# Designing a minibinder against a Burkholderiales ABC transporter binding protein

The surface covered by the starting binder is a patchwork of loops and helices, where aromatic and leucine side chains lie among serines, glutamates and other polar groups. It belongs to the periplasmic ligand binding protein of an ABC transporter from Burkholderiales. All structures and outcomes here are predictions rather than measurements, and real binding may differ.

Target sequence: MKLLSACVRQISGRRSMTAALLSAAIGFGNLMPATSHAQAASPAPIVVGIANFGPHPALSRTIQGFKDEMQANGYVENKNVRYVYSDANFTPSLIPQTLAQIVAQHPSVILTVTTPVAQAAVRNVGNLDTPLVFSQVTDPVKAGIVPDWQHGSSRINGTSSITDYNAVLDFAKKVFPKARKFGVLYNAGEVNDVAAIASLKEAAAKSGLEMIATSADSTVDVPQRAGTLQGIDFFYAIGSSLIQSSLPAVASVTDHMHVPILSAEHELIRKGDIIAVAYAPSYESQGAHAADMALQMLKGVKPSAMPVYRAVPADYKELINRRKMASLGLPVPASLDACNCFVN

Starting binder, 90 residues: MSPEEREEALELLAYPQFMYALDQLQAIDRLIERLSRADLSPEKRAELERLEALFDREIAAYEANPTPSNLYRLVHKLDDIKRRLKEIGA

In silico complex, binder last:
Amino acid sequence: MKLLSACVRQISGRRSMTAALLSAAIGFGNLMPATSHAQAASPAPIVVGIANFGPHPALSRTIQGFKDEMQANGYVENKNVRYVYSDANFTPSLIPQTLAQIVAQHPSVILTVTTPVAQAAVRNVGNLDTPLVFSQVTDPVKAGIVPDWQHGSSRINGTSSITDYNAVLDFAKKVFPKARKFGVLYNAGEVNDVAAIASLKEAAAKSGLEMIATSADSTVDVPQRAGTLQGIDFFYAIGSSLIQSSLPAVASVTDHMHVPILSAEHELIRKGDIIAVAYAPSYESQGAHAADMALQMLKGVKPSAMPVYRAVPADYKELINRRKMASLGLPVPASLDACNCFVN
Amino acid sequence: MSPEEREEALELLAYPQFMYALDQLQAIDRLIERLSRADLSPEKRAELERLEALFDREIAAYEANPTPSNLYRLVHKLDDIKRRLKEIGA
């Protein structure tokens, strides 16, 4: 984590910030090789590179989903596939070195996990014959990784983590069948947040739900701004760094309003009774679809010959905290009795 | 919330908080650069210099002990600094 601030120094350009290192003590880097299964094969194992941004649990689950899908398609680790893993420990300036370590092992395909890793791979992997597959990239078109949603580049394609807001609101109506209005908070200083609001507004109009949006500039503003969202039936927590980092503060307000939080992220669904409902593509399914694309590339399909994969409703994981719903006086609709979505 | 549950929540929040902190560092750096070129009163220039020094100290303090708890604290300090810088430019 200390190595991440080297990138901040490059971004900011200020000398007094050169000692600025952002890191989280996440306890350990997960460098353990994943287990895989393969068909009995005579040829030498193919090498699959895995370039990760850092050992965060969500990214590790994406990588595990990738390996599991490879195994389901006959690629068993240490029989016909060898994985070469490296990460940048959340430090963008270390990404070229991370990639160089992987390239030195002559991989047949490289999985890149997160936007900065995918961007760096396009710039820094010199072997133009090695296909690249990305996962955990929100908008690969705006990030300059692919030319459009219908085609990869000559070098790279992959899975987008962009949210299907129609699917979100369809699910919201299942969980909250009497809902008419929802509130959303966003960071107006973040391009991704502004884009998310625009897309969500379009989805809200189609769904018949009224969206009430307000902006917050910082974590300190979040309680006051959330409090302005009067008369809402649920709060939708978009995949914003500000909003997701501030969910306890949002909950401190929405709990008093008896308003459930529906989150675009799964992390807090089980702990602290903060969010009532989570709806997002599973990290494992995003990894699995990246593996499906890597398998096509290994068969010789060019990255440019395939569309970017976008999660469909079947990829979404529905999670409901019944304790939190009950604490807010909300029933779980009978239509959900048979789901395997309950965390408690 | 028990201390154990709070620590677990902070660990789960660490990734979005790290990404938010990175966004805030960039925003603060741009503000300081802009204000450094502005024609500020001596009082406002002195406050800018104090905030820049505070900014550097808070980053260094986090770097010395980079725990999820200290990341949470850093995020709140960055927000305060950004607010105060905006007041100089208002």

The binder's first helix supplies most of the interface, reaching target residues that include H56, F90, S241, S245 and L268. Helix 2 meets the target's N-terminal segment, and helix 3 touches target S218 and T219. Every substitution is made in the binder, and each mutant is built from and compared with the best design so far.

1. Problem: In helix 1, L12 rests against target E267, L268 and K271, and Y15 against H56 and F90. In helix 2, E63 hydrogen-bonds to target S5. What do L12F, Y15M and E63Y do together? Solution: They are expected to hurt and are dropped. The binder cannot be placed reliably, so its contacts cannot show which substitution is responsible.

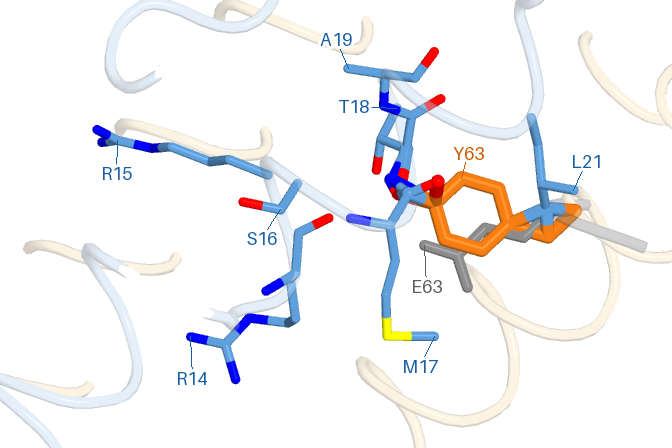
E63Y with target R14, M17 and L21, showing the old side chain in gray, the new one in orange and target residues in blue. Only one of the repeated predictions is pictured each time, with dashes for its possible hydrogen bonds; the discussion ignores those that don't recur across predictions.

2. Problem: What if Y15P alone removes the aromatic ring lying against target H56 and F90? Solution: The mutant scores about level with the start and is not kept. The binder shifts, and P15 meets target H56, A58 and Y283. Binder L13 loses contacts while F18, Y20 and Y72 gain others, which may compensate.

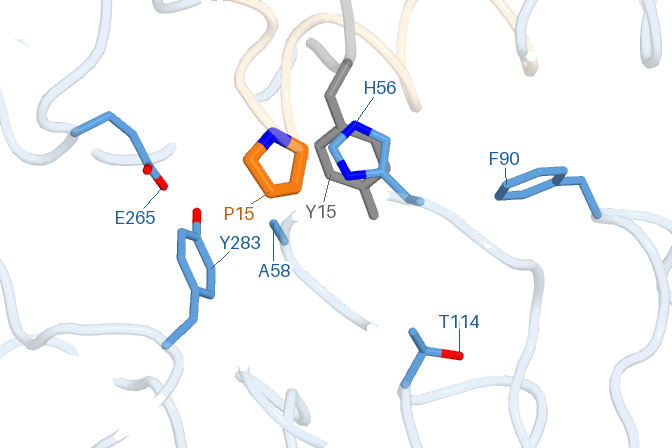
Y15P with target H56, A58, F90 and Y283.

3. Problem: D23 in helix 1 hydrogen-bonds to target S241 and sits against the like-charged E190. How does D23E, one methylene longer, fare? Solution: It is computed to be favorable and is carried forward. E23 has the same partners, so the contacts do not explain the gain. A longer, more flexible side chain may position its charge more comfortably.

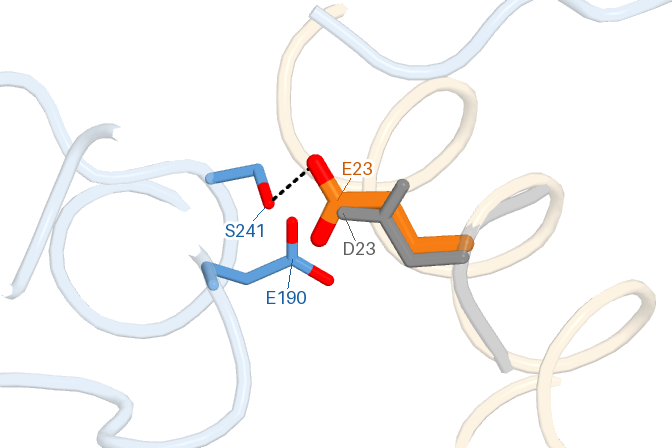
D23E with target E190 and S241.

4. Problem: A9 in helix 1 only grazes target L268. What follows from A9I? Solution: The mutant scores far above the best design so far and replaces it. I9 nestles against target I274, probably burying hydrophobic surface that alanine cannot reach. Elsewhere, binder K86 gains a salt bridge to target D217, while binder D29, F55 and D56 let go of target R14.

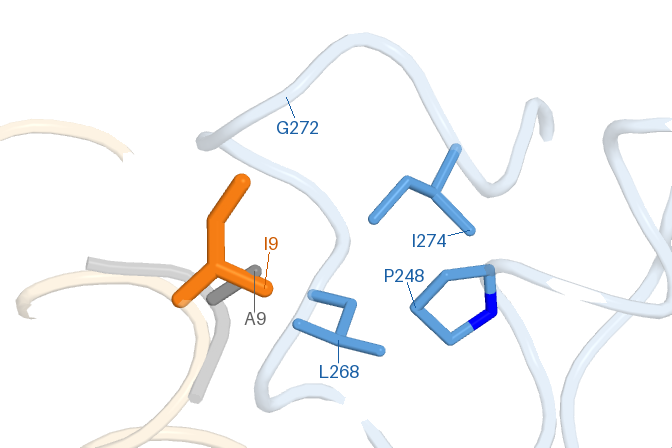
A9I with target P248, L268, G272 and I274.

5. Problem: In helix 1, F18 touches target F90, and Y20 lies on target T219, S241 and L242. L74 in helix 3 has no lasting target contact. What comes of F18Y, Y20I and L74P? Solution: The set is computed to be strongly unfavorable and is discarded. No dependable binding arrangement emerges. Proline may break helix 3, and isoleucine may cover less surface than the Y20 ring, but these effects cannot be separated.

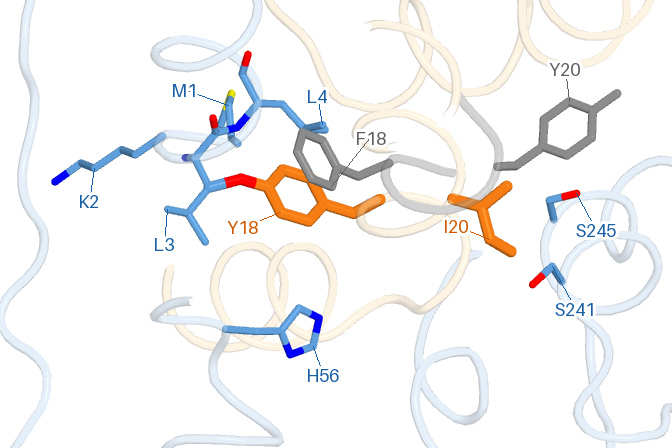
F18Y and Y20I with target L4, H56, S241 and S245.

6. Problem: Y15 touches target H56, Y62 in helix 2 brushes target M1, and D79 in helix 3 contacts target S218 while hydrogen-bonding to the backbone and side chain of T219. How do Y15K, Y62L and D79N fare? Solution: They are expected to hurt greatly and are not kept. The binder's placement becomes uncertain. Asparagine may be a poorer acceptor for the bonds to target T219, although D79N is never tested alone.

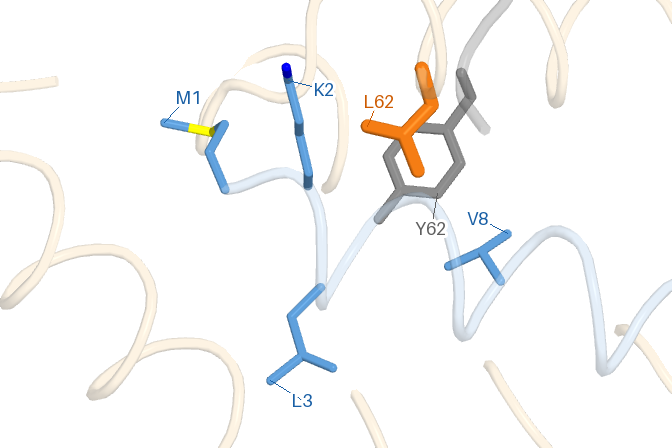
Y62L with target M1, K2, L3 and V8.

7. Problem: D56 in helix 2 now forms a salt bridge with target R9. Does D56E matter? Solution: It is computed to be roughly neutral, and D56 stays. The binder shifts and E56 finds no steady partner, suggesting that this bridge contributes little.

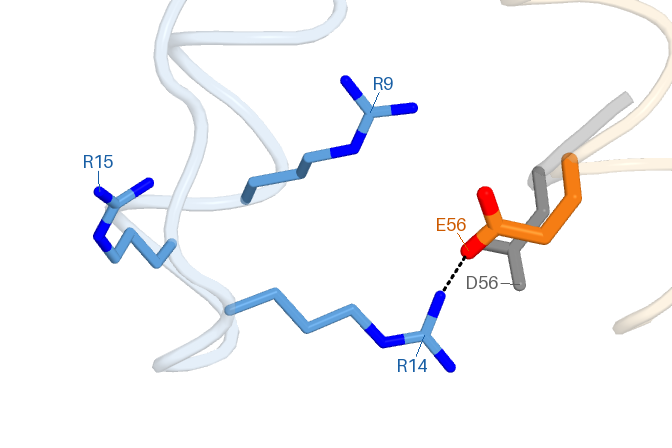
D56E with target R9, R14 and R15.

8. Problem: With I9 and E23 in place, Y15 leans on target H56. What does Y15P do in this setting? Solution: It scores far below the best design so far and is dropped. P15 touches target H56 and A58, but the binder moves. Despite new contacts elsewhere, L12 leaves target L268, and L13 leaves target S245 and P248. Proline may distort helix 1, perhaps at greater cost to this improved interface than to the starting one.

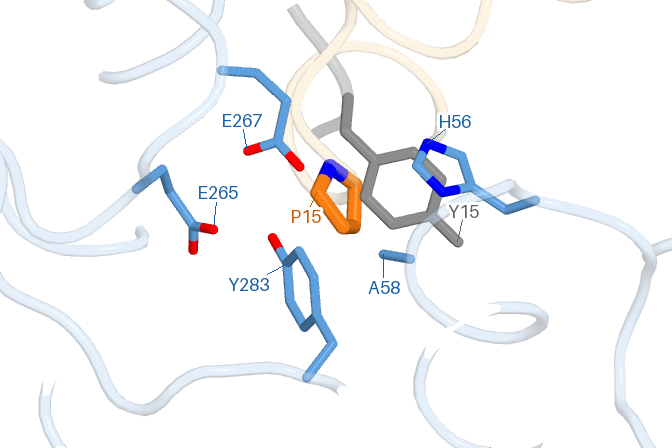
Y15P with target H56, A58, E265 and E267, the old binder overlaid on the new pose.

9. Problem: Y15 contacts target H56, and L25, further along helix 1, contacts target V8. What happens with Y15R and L25S? Solution: The pair is expected to help and is carried forward. R15 lies against target H56 and L59 and forms salt bridges with E265 and E267. S25 only skims target L4, and binder K86 loses its bridge to target D217. Charge pairing at position 15 plausibly contributes, but neither substitution is isolated.

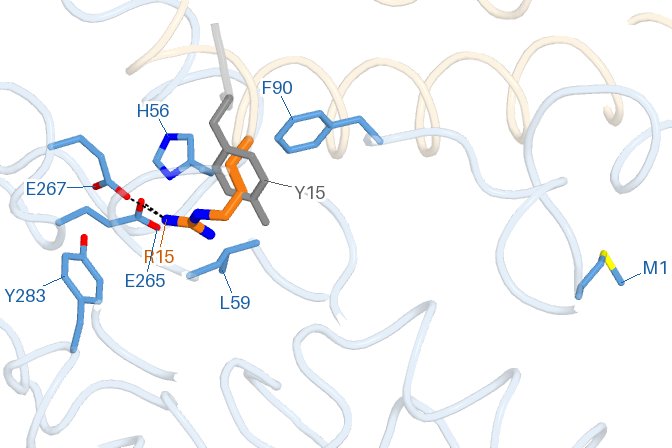
Y15R with target H56, L59, E265 and E267.

10. Problem: E52 in helix 2 has no persistent target partner at this stage. What is the effect of E52A? Solution: Little change is expected, so E52 remains. A52 makes only glancing contact with target R14, consistent with a peripheral position.

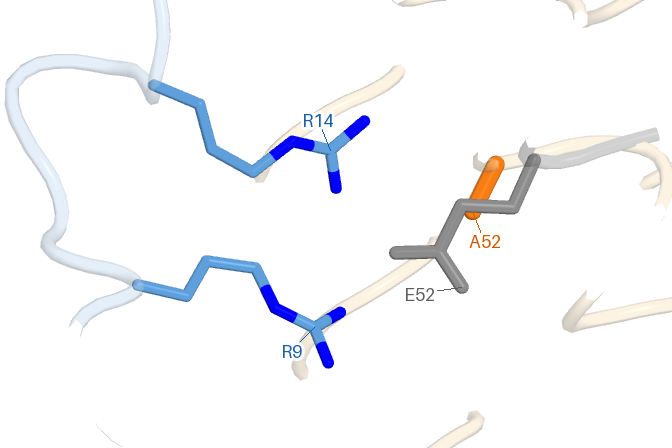
E52A with target R9 and R14.

11. Problem: L12 contacts target E267, L268 and K271, and its backbone hydrogen-bonds to H56. Along the same helix, P16 sits on target Q244 and S245, and S25 grazes target L4. How do L12S, P16E and S25Y fare? Solution: This mutant is computed to be highly unfavorable and is set aside. In the shifted complex, S12 retains only target E267, Y25 has no stable partner, and binder E8 loses its salt bridge to target K271. E16 keeps proline's contacts but approaches target E265. Lost hydrophobic packing and charge repulsion may both contribute.

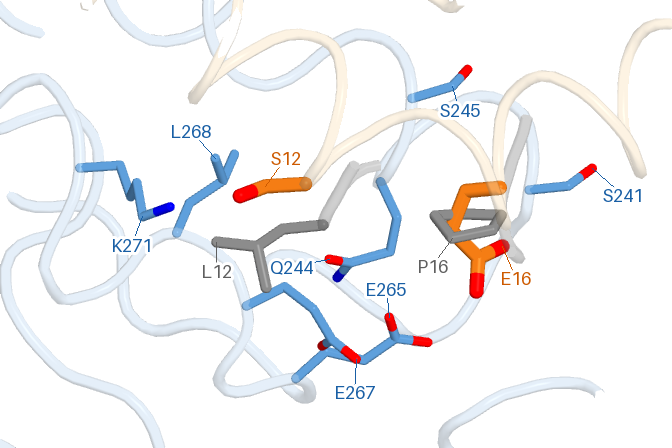
P16E and L12S with target Q244, S245, E265, E267 and L268.

12. Problem: Q17 in helix 1 rests on target S245. Does Q17M make a difference? Solution: The mutant scores about the same, and Q17 stays. M17 touches the same serine, while binder L13 picks up target L268. The amide therefore seems dispensable.

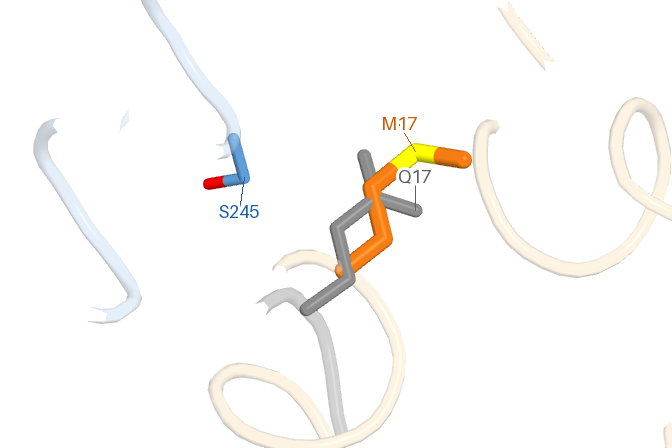
Q17M with target S245.

13. Problem: E23 hydrogen-bonds to target S241 beside the negatively charged E190. What does E23S do? Solution: It is computed to be about neutral and is not adopted. S23 hydrogen-bonds to target E190 instead, and binder L13 gains contact with target L268. Relief of repulsion may offset the lost bond to target S241.

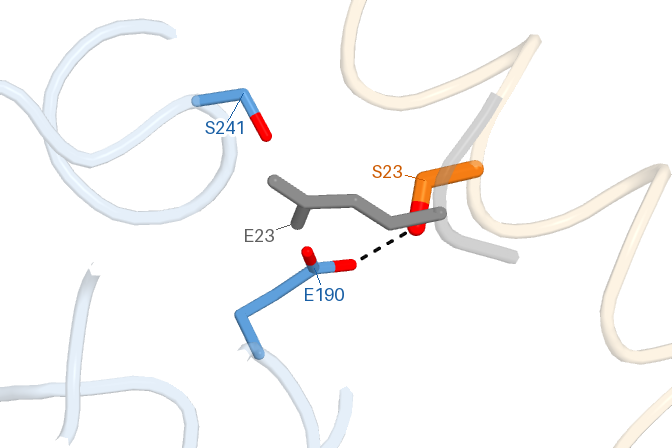
E23S with target E190 and S241.

14. Problem: I9 touches target I274, R15 contacts target H56 and L59 and pairs with E265 and E267, and Y20 covers target T219, S241 and L242. What results from I9Y, R15N and Y20W? Solution: The mutant scores far below the best design so far and is discarded. The binder shifts, taking Y9 to target L3, P55 and N89 and leaving N15 without a steady partner. W20 keeps tyrosine's contacts and adds target S245, but binder E8 and L12 both lose target K271. Poor fit at position 9 and lost salt bridges are possible causes.

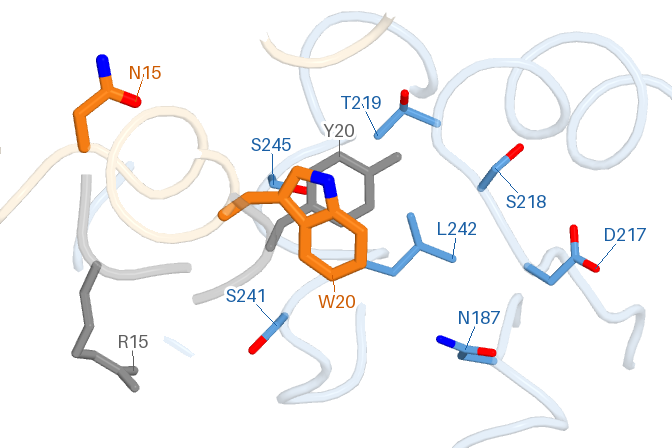
Y20W and R15N with target T219, S241, L242 and S245.

15. Problem: R15 engages target H56, L59, E265 and E267, and F18 contacts target L4, F53, F90 and P92. L22, also in helix 1, touches target L4. How do R15Y, F18A and L22M fare? Solution: Together they are computed to be favorable and are kept. The binder repositions, with Y15 against target H56, L59, F90 and T114, A18 against target F53 and F90, and M22 against target P92 and P116. Binder A14 and M19 gain packing, and Y62 hydrogen-bonds to the backbone of target F90. The smaller A18 may let the helix settle closer, outweighing the lost salt bridges, but the credit belongs to the set.

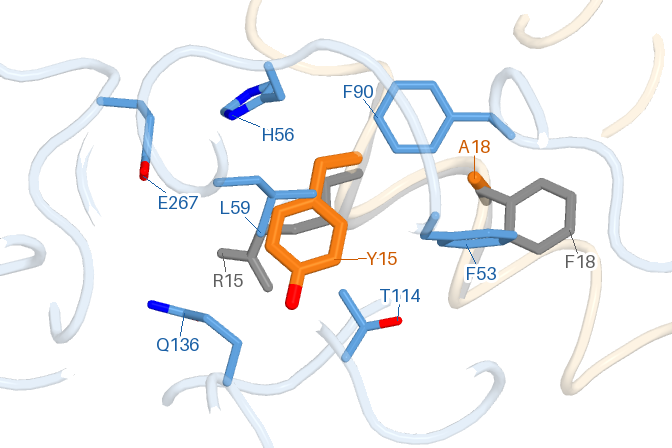
R15Y and F18A with target F53, H56, L59, F90 and T114.

16. Problem: E23 still contacts target E190 and S241, while E33, later in helix 1, has no regular target partner. What about E23Y with E33Q? Solution: The pair is expected to make little difference and is not kept. Y23 lies against the same residues without the hydrogen bond, and Q33 remains unengaged. Position 23 appears to tolerate quite different side chains.

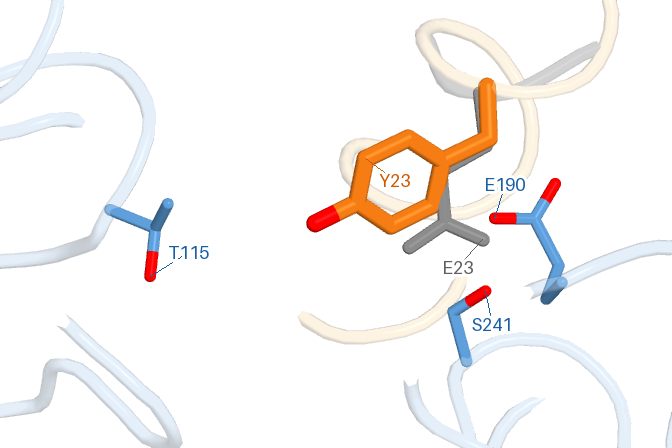
E23Y with target T115, E190 and S241.

The best design overall is mutant 15, which scores far above the start and has a confidently predicted interface. It carries A9I, F18A, L22M, D23E and L25S, with position 15 back at its original tyrosine.

Final binder: MSPEEREEILELLAYPQAMYAMEQSQAIDRLIERLSRADLSPEKRAELERLEALFDREIAAYEANPTPSNLYRLVHKLDDIKRRLKEIGA

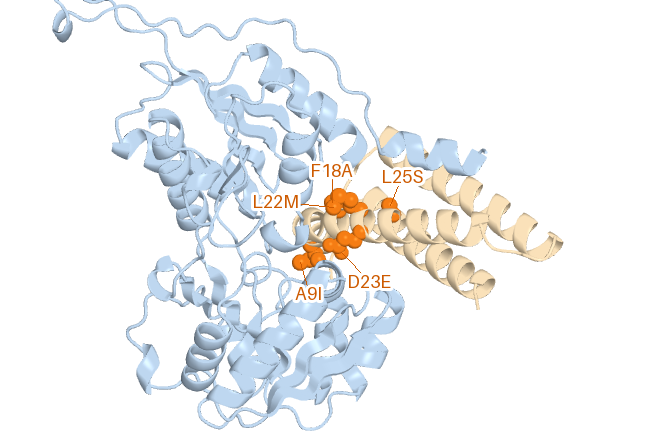
The whole final complex, with the target in pale blue, the binder in pale orange and side chains that differ from the start as orange spheres.

The predictions favor a binder whose first helix presents a largely hydrophobic face. At one end, isoleucine at position 9 gives the clearest single gain. With L12 and L13, it covers the region around target P248, L268 and K271, while binder E8 pairs with that lysine. In the middle, the favored combination is Y15, a small A18 and M22, spread over target F53, H56, F90 and P92. Arginine at position 15, reaching target E265 and E267, appears in the runner-up combination.

The best design also retains P16 against target Q244 and S245, aromatic Y20 against target L242, and D79 hydrogen-bonded to target T219, although these positions are varied only in groups. At binder position 23, glutamate is preferred to aspartate, with serine and tyrosine doing about as well as glutamate. The substitutions tried at 17, 52 and 56 matter little. The predictions argue against proline at 15 in an improved interface and, less certainly, against proline in helix 3, a bulky aromatic at 9, a small polar residue at 12 and a negative charge at 16.